# A nanobody against a DUF4326 domain: side chains at the interface

A tryptophan on a helix is the most distinctive residue of this site on a DUF4326 domain-containing protein from Actinomycetes. Around it lie a phenylalanine, an arginine and several glutamates. The binder is a nanobody of 116 residues.

Target sequence: MATPRRVRLRRTKGWRKPDDAIVVTRPGPWGNSFDVRELGREPAIEAHRRWLLEERPDLVERARTELAGRDLCCWCPEDVPCHADTLLALANP

Starting nanobody: EVQLQASGGGLVQAGGSLRLSCAASRSISSFVMLGWYRQAPGKQRELVASIVSSGTLFYPDSVKGRFAISRDNAENTVYLQMNSLKPEDTAVYYCNTMKGPDLSFWGQGTQVTVSS

In silico complex, binder last:
């Protein structure tokens, strides 16, 4: 069975989101609302992780039912950290 | 509601040091992120230090290596150690605590003035 991974969203003609992948950008429950431009990329990702664990255990449980086994789509380049990495880890313990 | 009281500002010569304190009215361990911001006249408020509840630290390049944020959970206090101060560090400094991306609390500011 393939390990779920990040999929980068593209705006190029002909690109389509895989049918079984979930978009985890804002707006929506899976976006990271900690502002990367204000806080820095790593602190914003870490703050989002801590917030999920400490303040939003309901979203952690939802991630385990809704995101488990699914590829997650975000805008971030493949070579940088992203909140989607957090969601993959929480959904697929 | 959280009350935050910042103190420790003052006048210091360039190259000098100051330590700011921010006392919170309730446990700081309950916040996802703690931070210090500053605002100089005519400028936008900017982050100068933060600590995530996990212990991860962040500093913008303008203060990295000179400023250090720390916390004392037992005393519900956040600190900012400022070393090698420059005239451009002159600003009102504010502490901030975040419980979520849309839920944060601000202290009253403390003036830091660095003379050349």
């Amino acid at each position: 069975m393939a390990t779920p991974r990040r999929v980068r969203l593209r705006r190029t003609k002909g690109w389509r989101k895989p049918d079984d992948a979930i978009v985890v950008t804002r707006p929506g429950p899976w976006g990271n609302s900690f502002d990367v431009r204000e806080l820095g990329r790593e602190p914003a990702i870490e703050a989002h992780r801590r917030w999920l664990l400490e303040e939003r255990p309901d979203l952690v449980e939802r991630a385990r039912t809704e995101l488990a086994g699914r590829d997650l789509c975000c805008w971030c380049p493949e070579d940088v950290p992203c909140h989607a990495d957090t969601l993959l880890a929480l959904a697929n313990p | 509601e959280v009350q935050l009281q910042a103190s420790g500002g003052g006048l210091v010569q360039a190259g000098g040091s100051l330590r700011l304190s921010c006392a919170a009215s309730r446990s700081i361990s309950s916040f996802v992120m703690l931070g210090w911001y500053r605002q100089a006249p005519g400028k936008q408020r900017e982050l100068v230090a933060s600590i995530v509840s996990s212990g991860t630290l962040f500093y913008p390049d303008s203060v990295k290596g000179r400023f250090a944020i720390s916390r004392d959970n037992a005393e519900n206090t956040v600190y900012l150690q400022m070393n090698s101060l420059k005239p451009e560090d002159t600003a009102v400094y504010y502490c901030n605590t975040m419980k979520g991306p849309d839920l944060s609390f601000w202290g009253q500011g403390t003036q830091v003035t660095v003379s050349s």

All structures and effects on binding here are a model's predictions, presumably reasonable but not measured. Numbering runs sequentially along each chain and follows no antibody scheme.

At the start, the nanobody's Val32 (CDR1) and Pro101 (CDR3) both rest against that tryptophan, Trp51, and the target's Phe34. CDR2 lies along the target's helix near Pro43, Glu46 and Arg50, while framework Tyr37 hydrogen-bonds to target Glu38. Each step makes one or two replacements in the incumbent, the best nanobody so far, and is judged against it.

## CDR1 and CDR2 on the helix

Step 1 is Val32Pro in CDR1, and predicted affinity falls. Proline meets the same target residues as valine (Phe34, Ala47, Arg50 and Trp51), but the nanobody's Ser54 loses its packing on Arg50. The ring restricts the backbone, which may disturb how the loops sit.

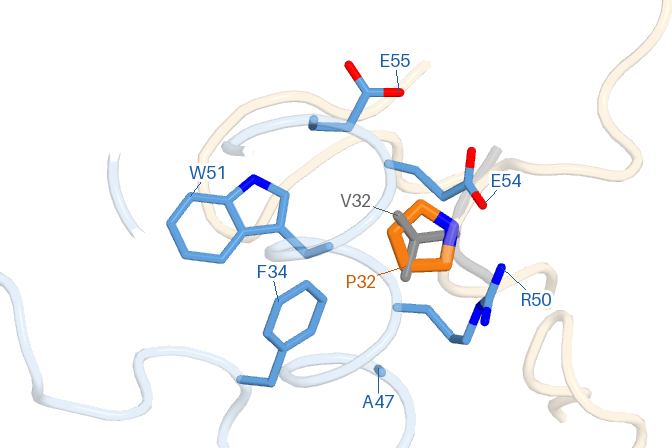
Val32Pro beside target Phe34, Ala47, Arg50 and Trp51, with the old side chain gray, the new one orange and the target's residues blue. Here and below, any dashes link polar atoms that lie close in one sampled model; the discussion ignores those that don't recur across predictions.

Step 2, Phe58Tyr in CDR2, leaves predicted binding about the same. Either ring lies against target Leu39, Gly40 and Pro43, and the added hydroxyl finds no hydrogen-bond partner on the target. Phe58 stays.

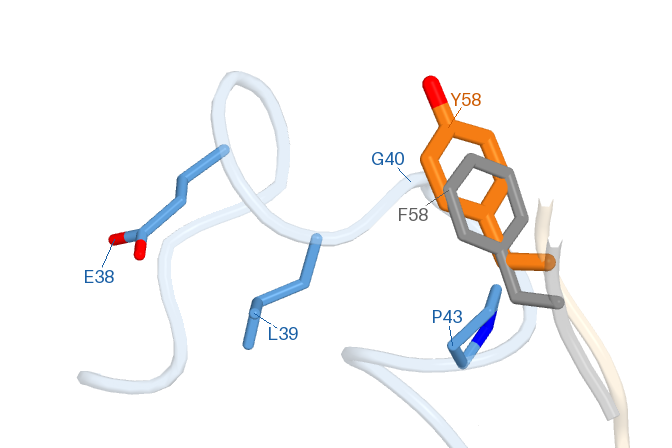
Phe58Tyr with target Leu39, Gly40 and Pro43.

With Thr56Ser, also in CDR2, step 3 weakens predicted binding. Both side chains only graze target Glu46, so the local contact explains little. Elsewhere, the nanobody's Met33 leaves target Pro43 and Tyr37 loses its hydrogen bond to Glu38, suggesting an indirect effect.

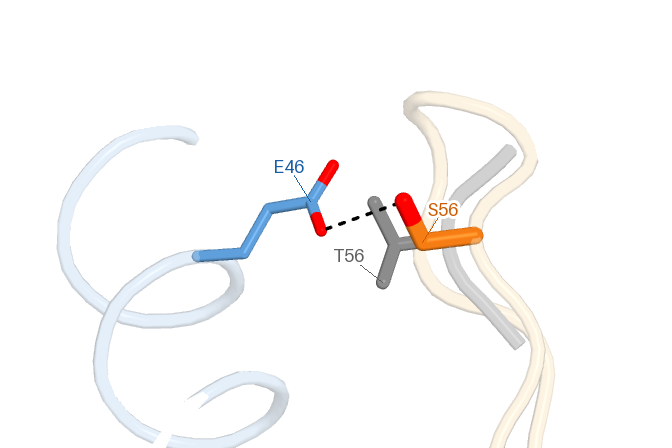
Thr56Ser next to target Glu46.

## CDR3 around target Phe34 and Trp51

Step 4 makes Met98Lys, and predicted affinity rises. Methionine packs on target Phe34, whereas lysine only brushes Phe34, Glu38 and Leu39. Such light contacts do not explain the gain, although a positive charge plausibly suits this glutamate-rich surface. Lys98 joins the incumbent.

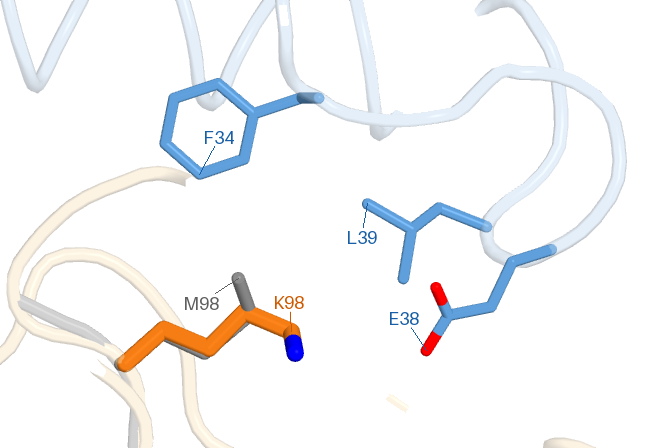
Met98Lys with target Phe34, Glu38 and Leu39.

In step 5, Pro101Ile makes predicted binding much weaker. Proline nestles against target Ser33, Phe34 and Trp51, but isoleucine keeps only Ser33. Proline rings often stack well on aromatic side chains, and an equally nonpolar residue need not reproduce that fit.

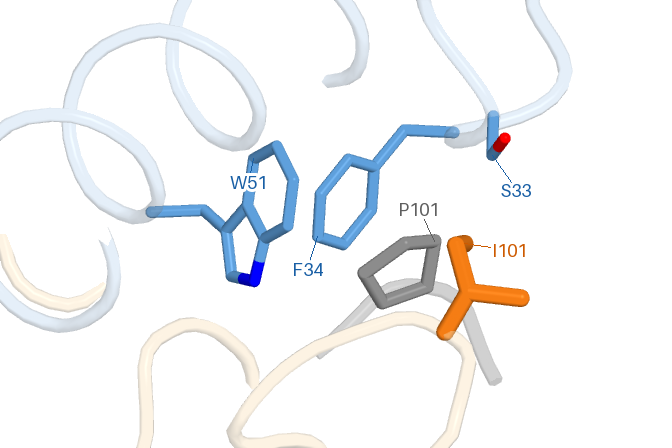
Pro101Ile with target Ser33, Phe34 and Trp51.

Step 6 pairs Ser50Thr in CDR2 with Pro101Val, and predicted affinity falls sharply. Thr50 reaches target Pro43, where serine has no stable contact, and the nanobody's Met33 adds packing on Phe34 and Ala47. Val101, like isoleucine, loses both aromatic partners. That makes it the likelier cause, though the two replacements are not separated.

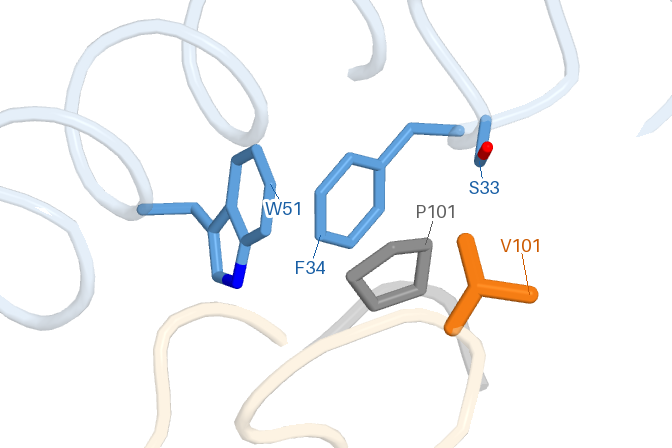
Pro101Val with target Ser33, Phe34 and Trp51.

Gly100Pro, in step 7, brings a large drop in predicted affinity. Glycine hardly meets target Phe34 and Trp51, while the new proline packs on both and on Ser33. The nanobody's Pro101, however, loses those very contacts. The new ring appears to displace its neighbor, perhaps by forcing a different loop shape.

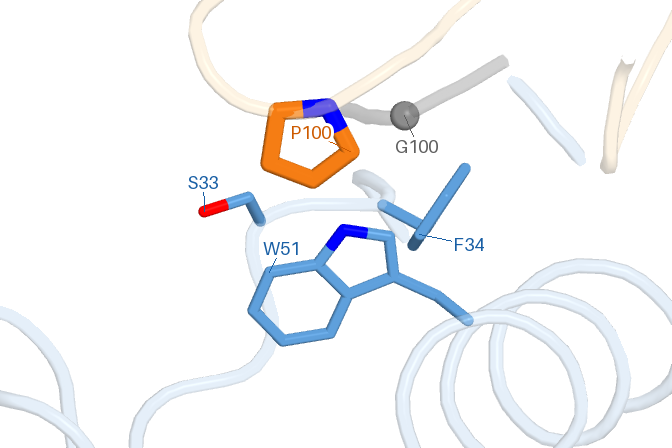
Gly100Pro with target Ser33, Phe34 and Trp51.

Step 8 is Pro101Phe, and predicted binding is far weaker. Phenylalanine retains contact with target Ser33, Phe34 and Trp51, but the nanobody's Lys99 stops packing on Glu55 and Val52 leaves Ala47. Reaching the aromatic pair is therefore not enough. Taken together, the variants at 101 suggest that proline's compact shape and fixed backbone both matter.

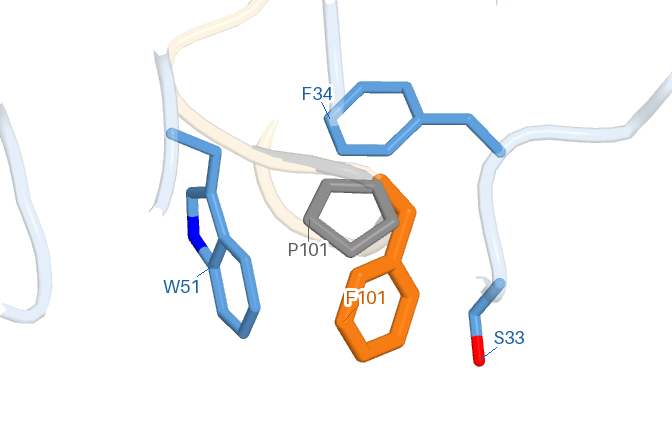
Pro101Phe with target Ser33, Phe34 and Trp51.

## CDR2 from target Glu54 to Leu39

At step 9, Ser54Arg lowers predicted affinity greatly. Serine hydrogen-bonds to target Glu46 and packs on Glu46 and Arg50. Arginine trades that hydrogen bond for a salt bridge with target Glu54, but brings its positive charge close to Arg50. Framework Tyr37 and Leu47 also lose their hold on target Glu38 and Leu39. Repulsion and a shifted fit may outweigh the new ion pair.

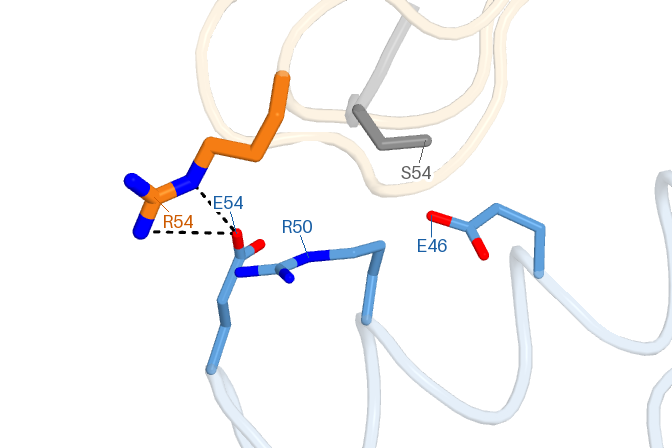
Ser54Arg among target Glu46, Arg50 and Glu54.

Step 10 combines Ser54Arg with Lys98Phe, and predicted binding is again much weaker. Arg54 still crowds target Arg50, this time without a salt bridge. Phe98 packs on target Phe34 and Leu39, which lysine only skims, but gives up the charge. Tyr37 shifts its hydrogen bond from target Glu38 to the backbone of Leu39. Since Ser54Arg alone causes a large predicted loss, the share of Phe98 is unclear.

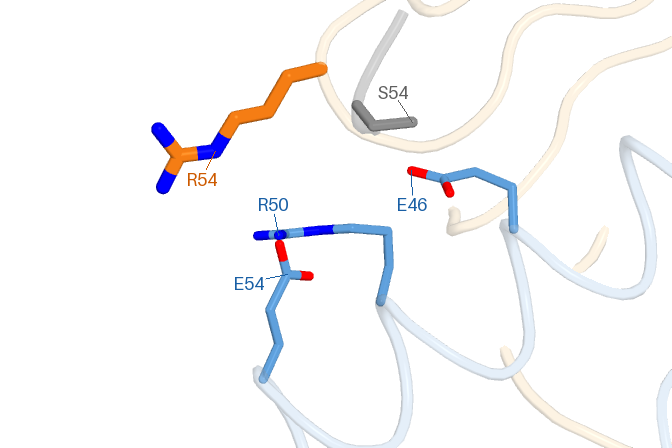
Ser54Arg in the double variant, with target Glu46, Arg50 and Glu54.

Predicted affinity holds roughly steady with Phe58Met, step 11. Methionine keeps the ring's contacts with target Leu39 and Pro43 and loses Gly40. In this incumbent a flexible nonpolar chain seems an adequate substitute, but Phe58 is retained.

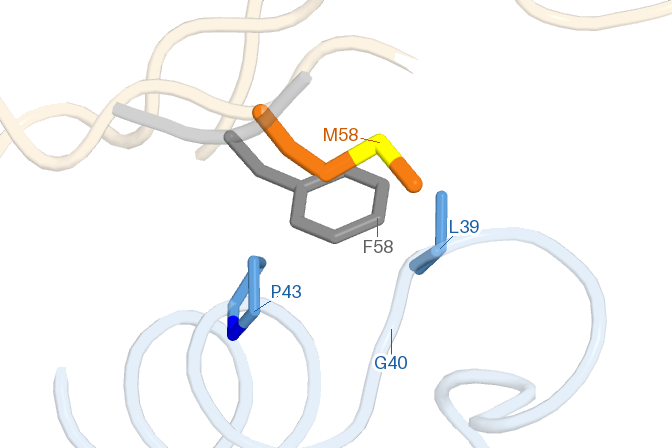
Phe58Met with target Leu39, Gly40 and Pro43.

## The Trp51 patch and the helix face around Pro43

Step 12 introduces Val32Ile and Gly100Ser together, and predicted binding is stronger. In the incumbent, Val32 packs on target Ala47, Arg50 and Trp51. Isoleucine, one carbon larger, keeps these and adds Phe34, Glu54 and Glu55. Ser100 touches Phe34 and Trp51 as lightly as glycine does. Better filling at 32 is a plausible explanation, but neither replacement is tested alone.

Both are carried forward. CDR2 also resettles: Val52 leaves target Pro43 and Ala47, and Phe58 now lies on Glu42, Pro43 and Glu46.

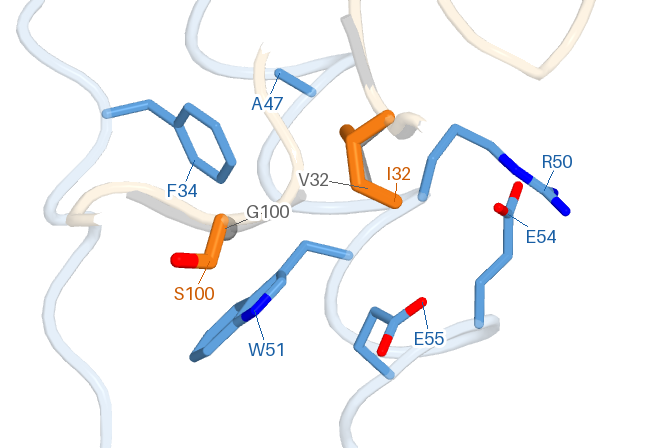
Val32Ile and Gly100Ser with target Phe34, Ala47, Arg50, Trp51, Glu54 and Glu55.

Ser50Asn and Phe58Tyr make up step 13, and predicted affinity falls steeply. Where serine grazes target Pro43, Asn50 hydrogen-bonds to the backbone of Leu39. Tyr58 lies on Leu39, Gly40 and Pro43, giving up Glu42 and Glu46. Across the interface, the nanobody's Ile32 loses Phe34, Glu54 and Glu55. Either replacement could be responsible, since the earlier neutral result for tyrosine comes from a different incumbent.

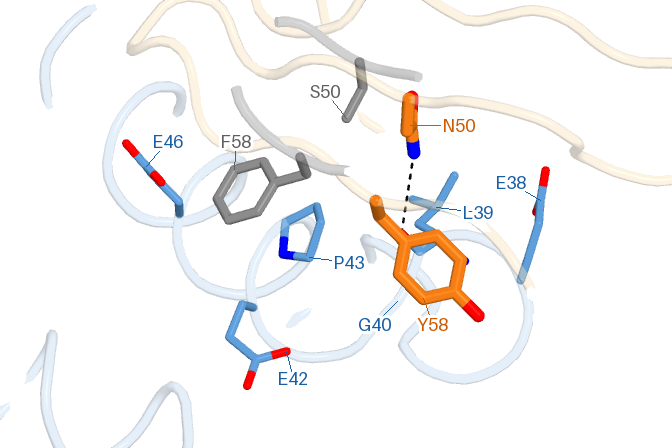
Phe58Tyr and Ser50Asn with target Leu39, Gly40, Glu42, Pro43 and Glu46.

Step 14 repeats Phe58Met, and now predicted binding is weaker. Methionine again settles on target Leu39 and Pro43, which this time means surrendering Glu42 and Glu46. The nanobody's Val52 also loses Arg50. The likely lesson is that a replacement's cost depends on what the original residue does in the current design.

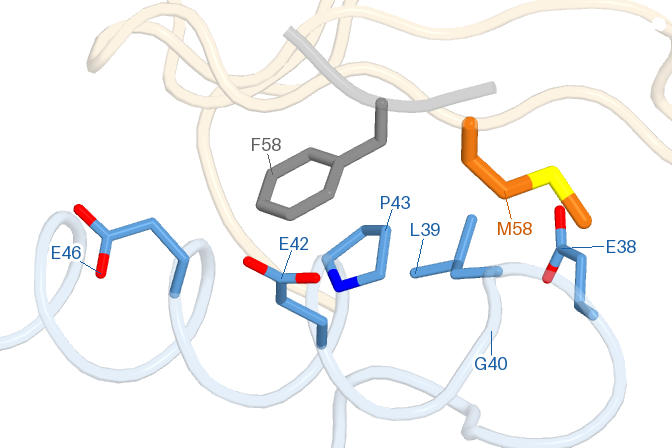
Phe58Met with target Leu39, Glu42, Pro43 and Glu46.

In step 15, Phe58Arg comes with Ser100Leu, and predicted affinity drops a long way. The variant cannot be placed reliably on the target, so there are no new contacts to read. A charged chain replaces the ring on target Pro43, and a bulky one replaces the serine near Trp51. Either might spoil the fit.

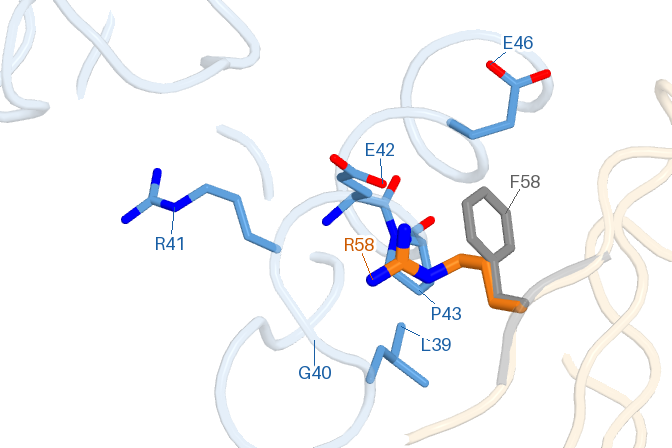
Phe58Arg laid onto the earlier design's pose, with target Arg41, Glu42, Pro43 and Glu46.

Step 16, Phe58Ile, gives much weaker predicted binding. Of the ring's target partners, Glu42, Pro43 and Glu46, isoleucine keeps only Pro43, and the nanobody's Ile32 loses Phe34. A short, branched side chain probably cannot span the helix surface as a flat ring does.

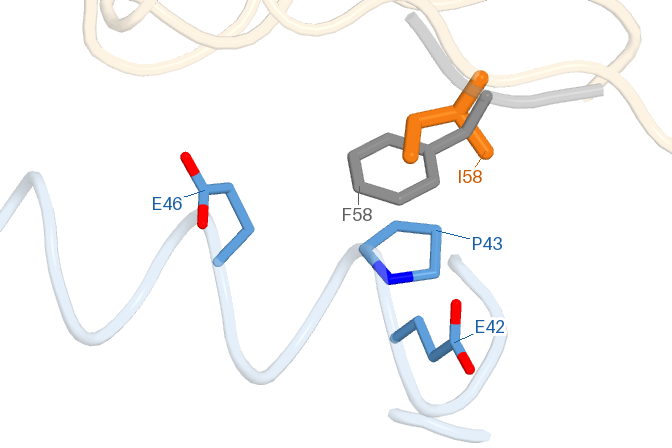
Phe58Ile with target Glu42, Pro43 and Glu46.

For Ser100Met, step 17, the fall in predicted affinity is large. Methionine makes no more than serine's glancing contact with target Phe34 and Trp51. Meanwhile the nanobody's Ile32 loses Glu55, Val52 loses Arg50 and Phe58 loses Glu42. The extra bulk seems to unsettle the interface without adding useful packing of its own.

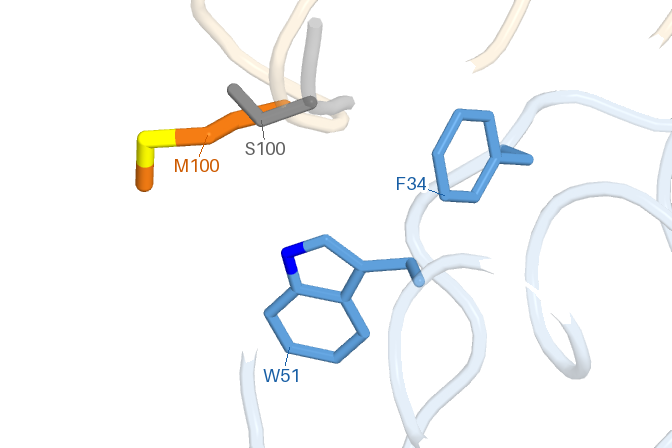
Ser100Met near target Phe34 and Trp51.

Step 18 is Val52Phe in CDR2, and predicted affinity rises. Valine packs on target Glu46 and Arg50, and phenylalanine extends this to Pro43 and Ala47. The nanobody's Ser53 gains a hydrogen bond to Arg50, although Ile32 loses Glu55 and Met33 loses Pro43. The small target alanine presumably leaves room for a ring, which can also rest on the nonpolar stems of the charged residues. Phe52 is kept.

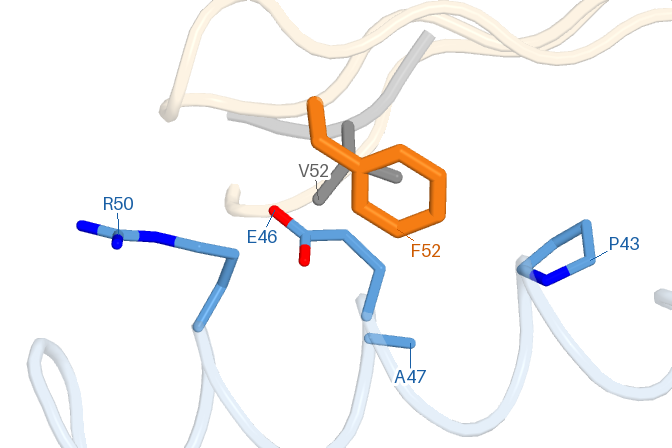
Val52Phe with target Pro43, Glu46, Ala47 and Arg50.

## The whole interface

The best design overall carries Val32Ile, Val52Phe, Met98Lys and Gly100Ser. Its predicted binding is far stronger than that of the starting nanobody, and its interface is modelled with confidence. Here Lys98 forms a salt bridge with target Glu38, which supports the electrostatic reading of step 4.

Final nanobody: EVQLQASGGGLVQAGGSLRLSCAASRSISSFIMLGWYRQAPGKQRELVASIFSSGTLFYPDSVKGRFAISRDNAENTVYLQMNSLKPEDTAVYYCNTKKSPDLSFWGQGTQVTVSS

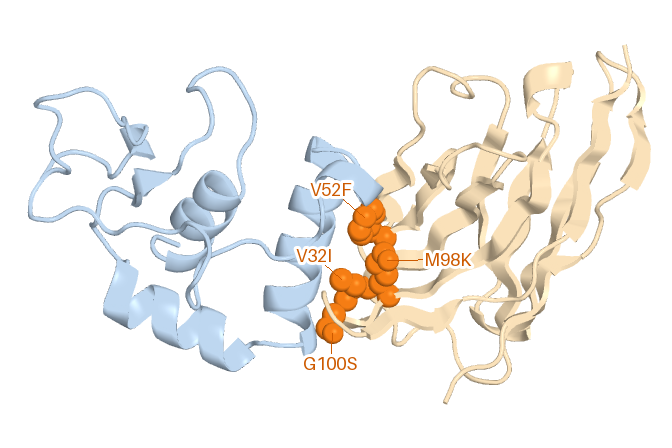
The final complex, with the target pale blue, the nanobody pale orange and side chains that differ from the start as orange spheres.

## What this target wants

The predictions favor close nonpolar packing in two places. Against target Phe34 and Trp51, they favor the nanobody's Pro101 and Ile32, the latter tested only together with Ser100. Along the helix from target Glu42 to Arg50, they favor phenylalanine at nanobody positions 52 and 58. Met33 and framework Leu47 complete the packing on target Leu39.

Polar contacts surround these patches. The nanobody's Lys98 and Lys99 pair with target Glu38 and Glu55, and Tyr37 also hydrogen-bonds to Glu38. Small hydroxyl side chains suit the tip of CDR2: Ser53 bonds to target Arg50 and Glu54, Ser54 bonds to Glu46, and Thr56 packs beside it.

In the nanobody, the predictions argue against replacing Pro101, putting proline at 32 or 100, adding bulk at 100, trimming Thr56, or placing arginine at 54 near target Arg50. They also favor keeping Phe58 once it lies across target Glu42, Pro43 and Glu46.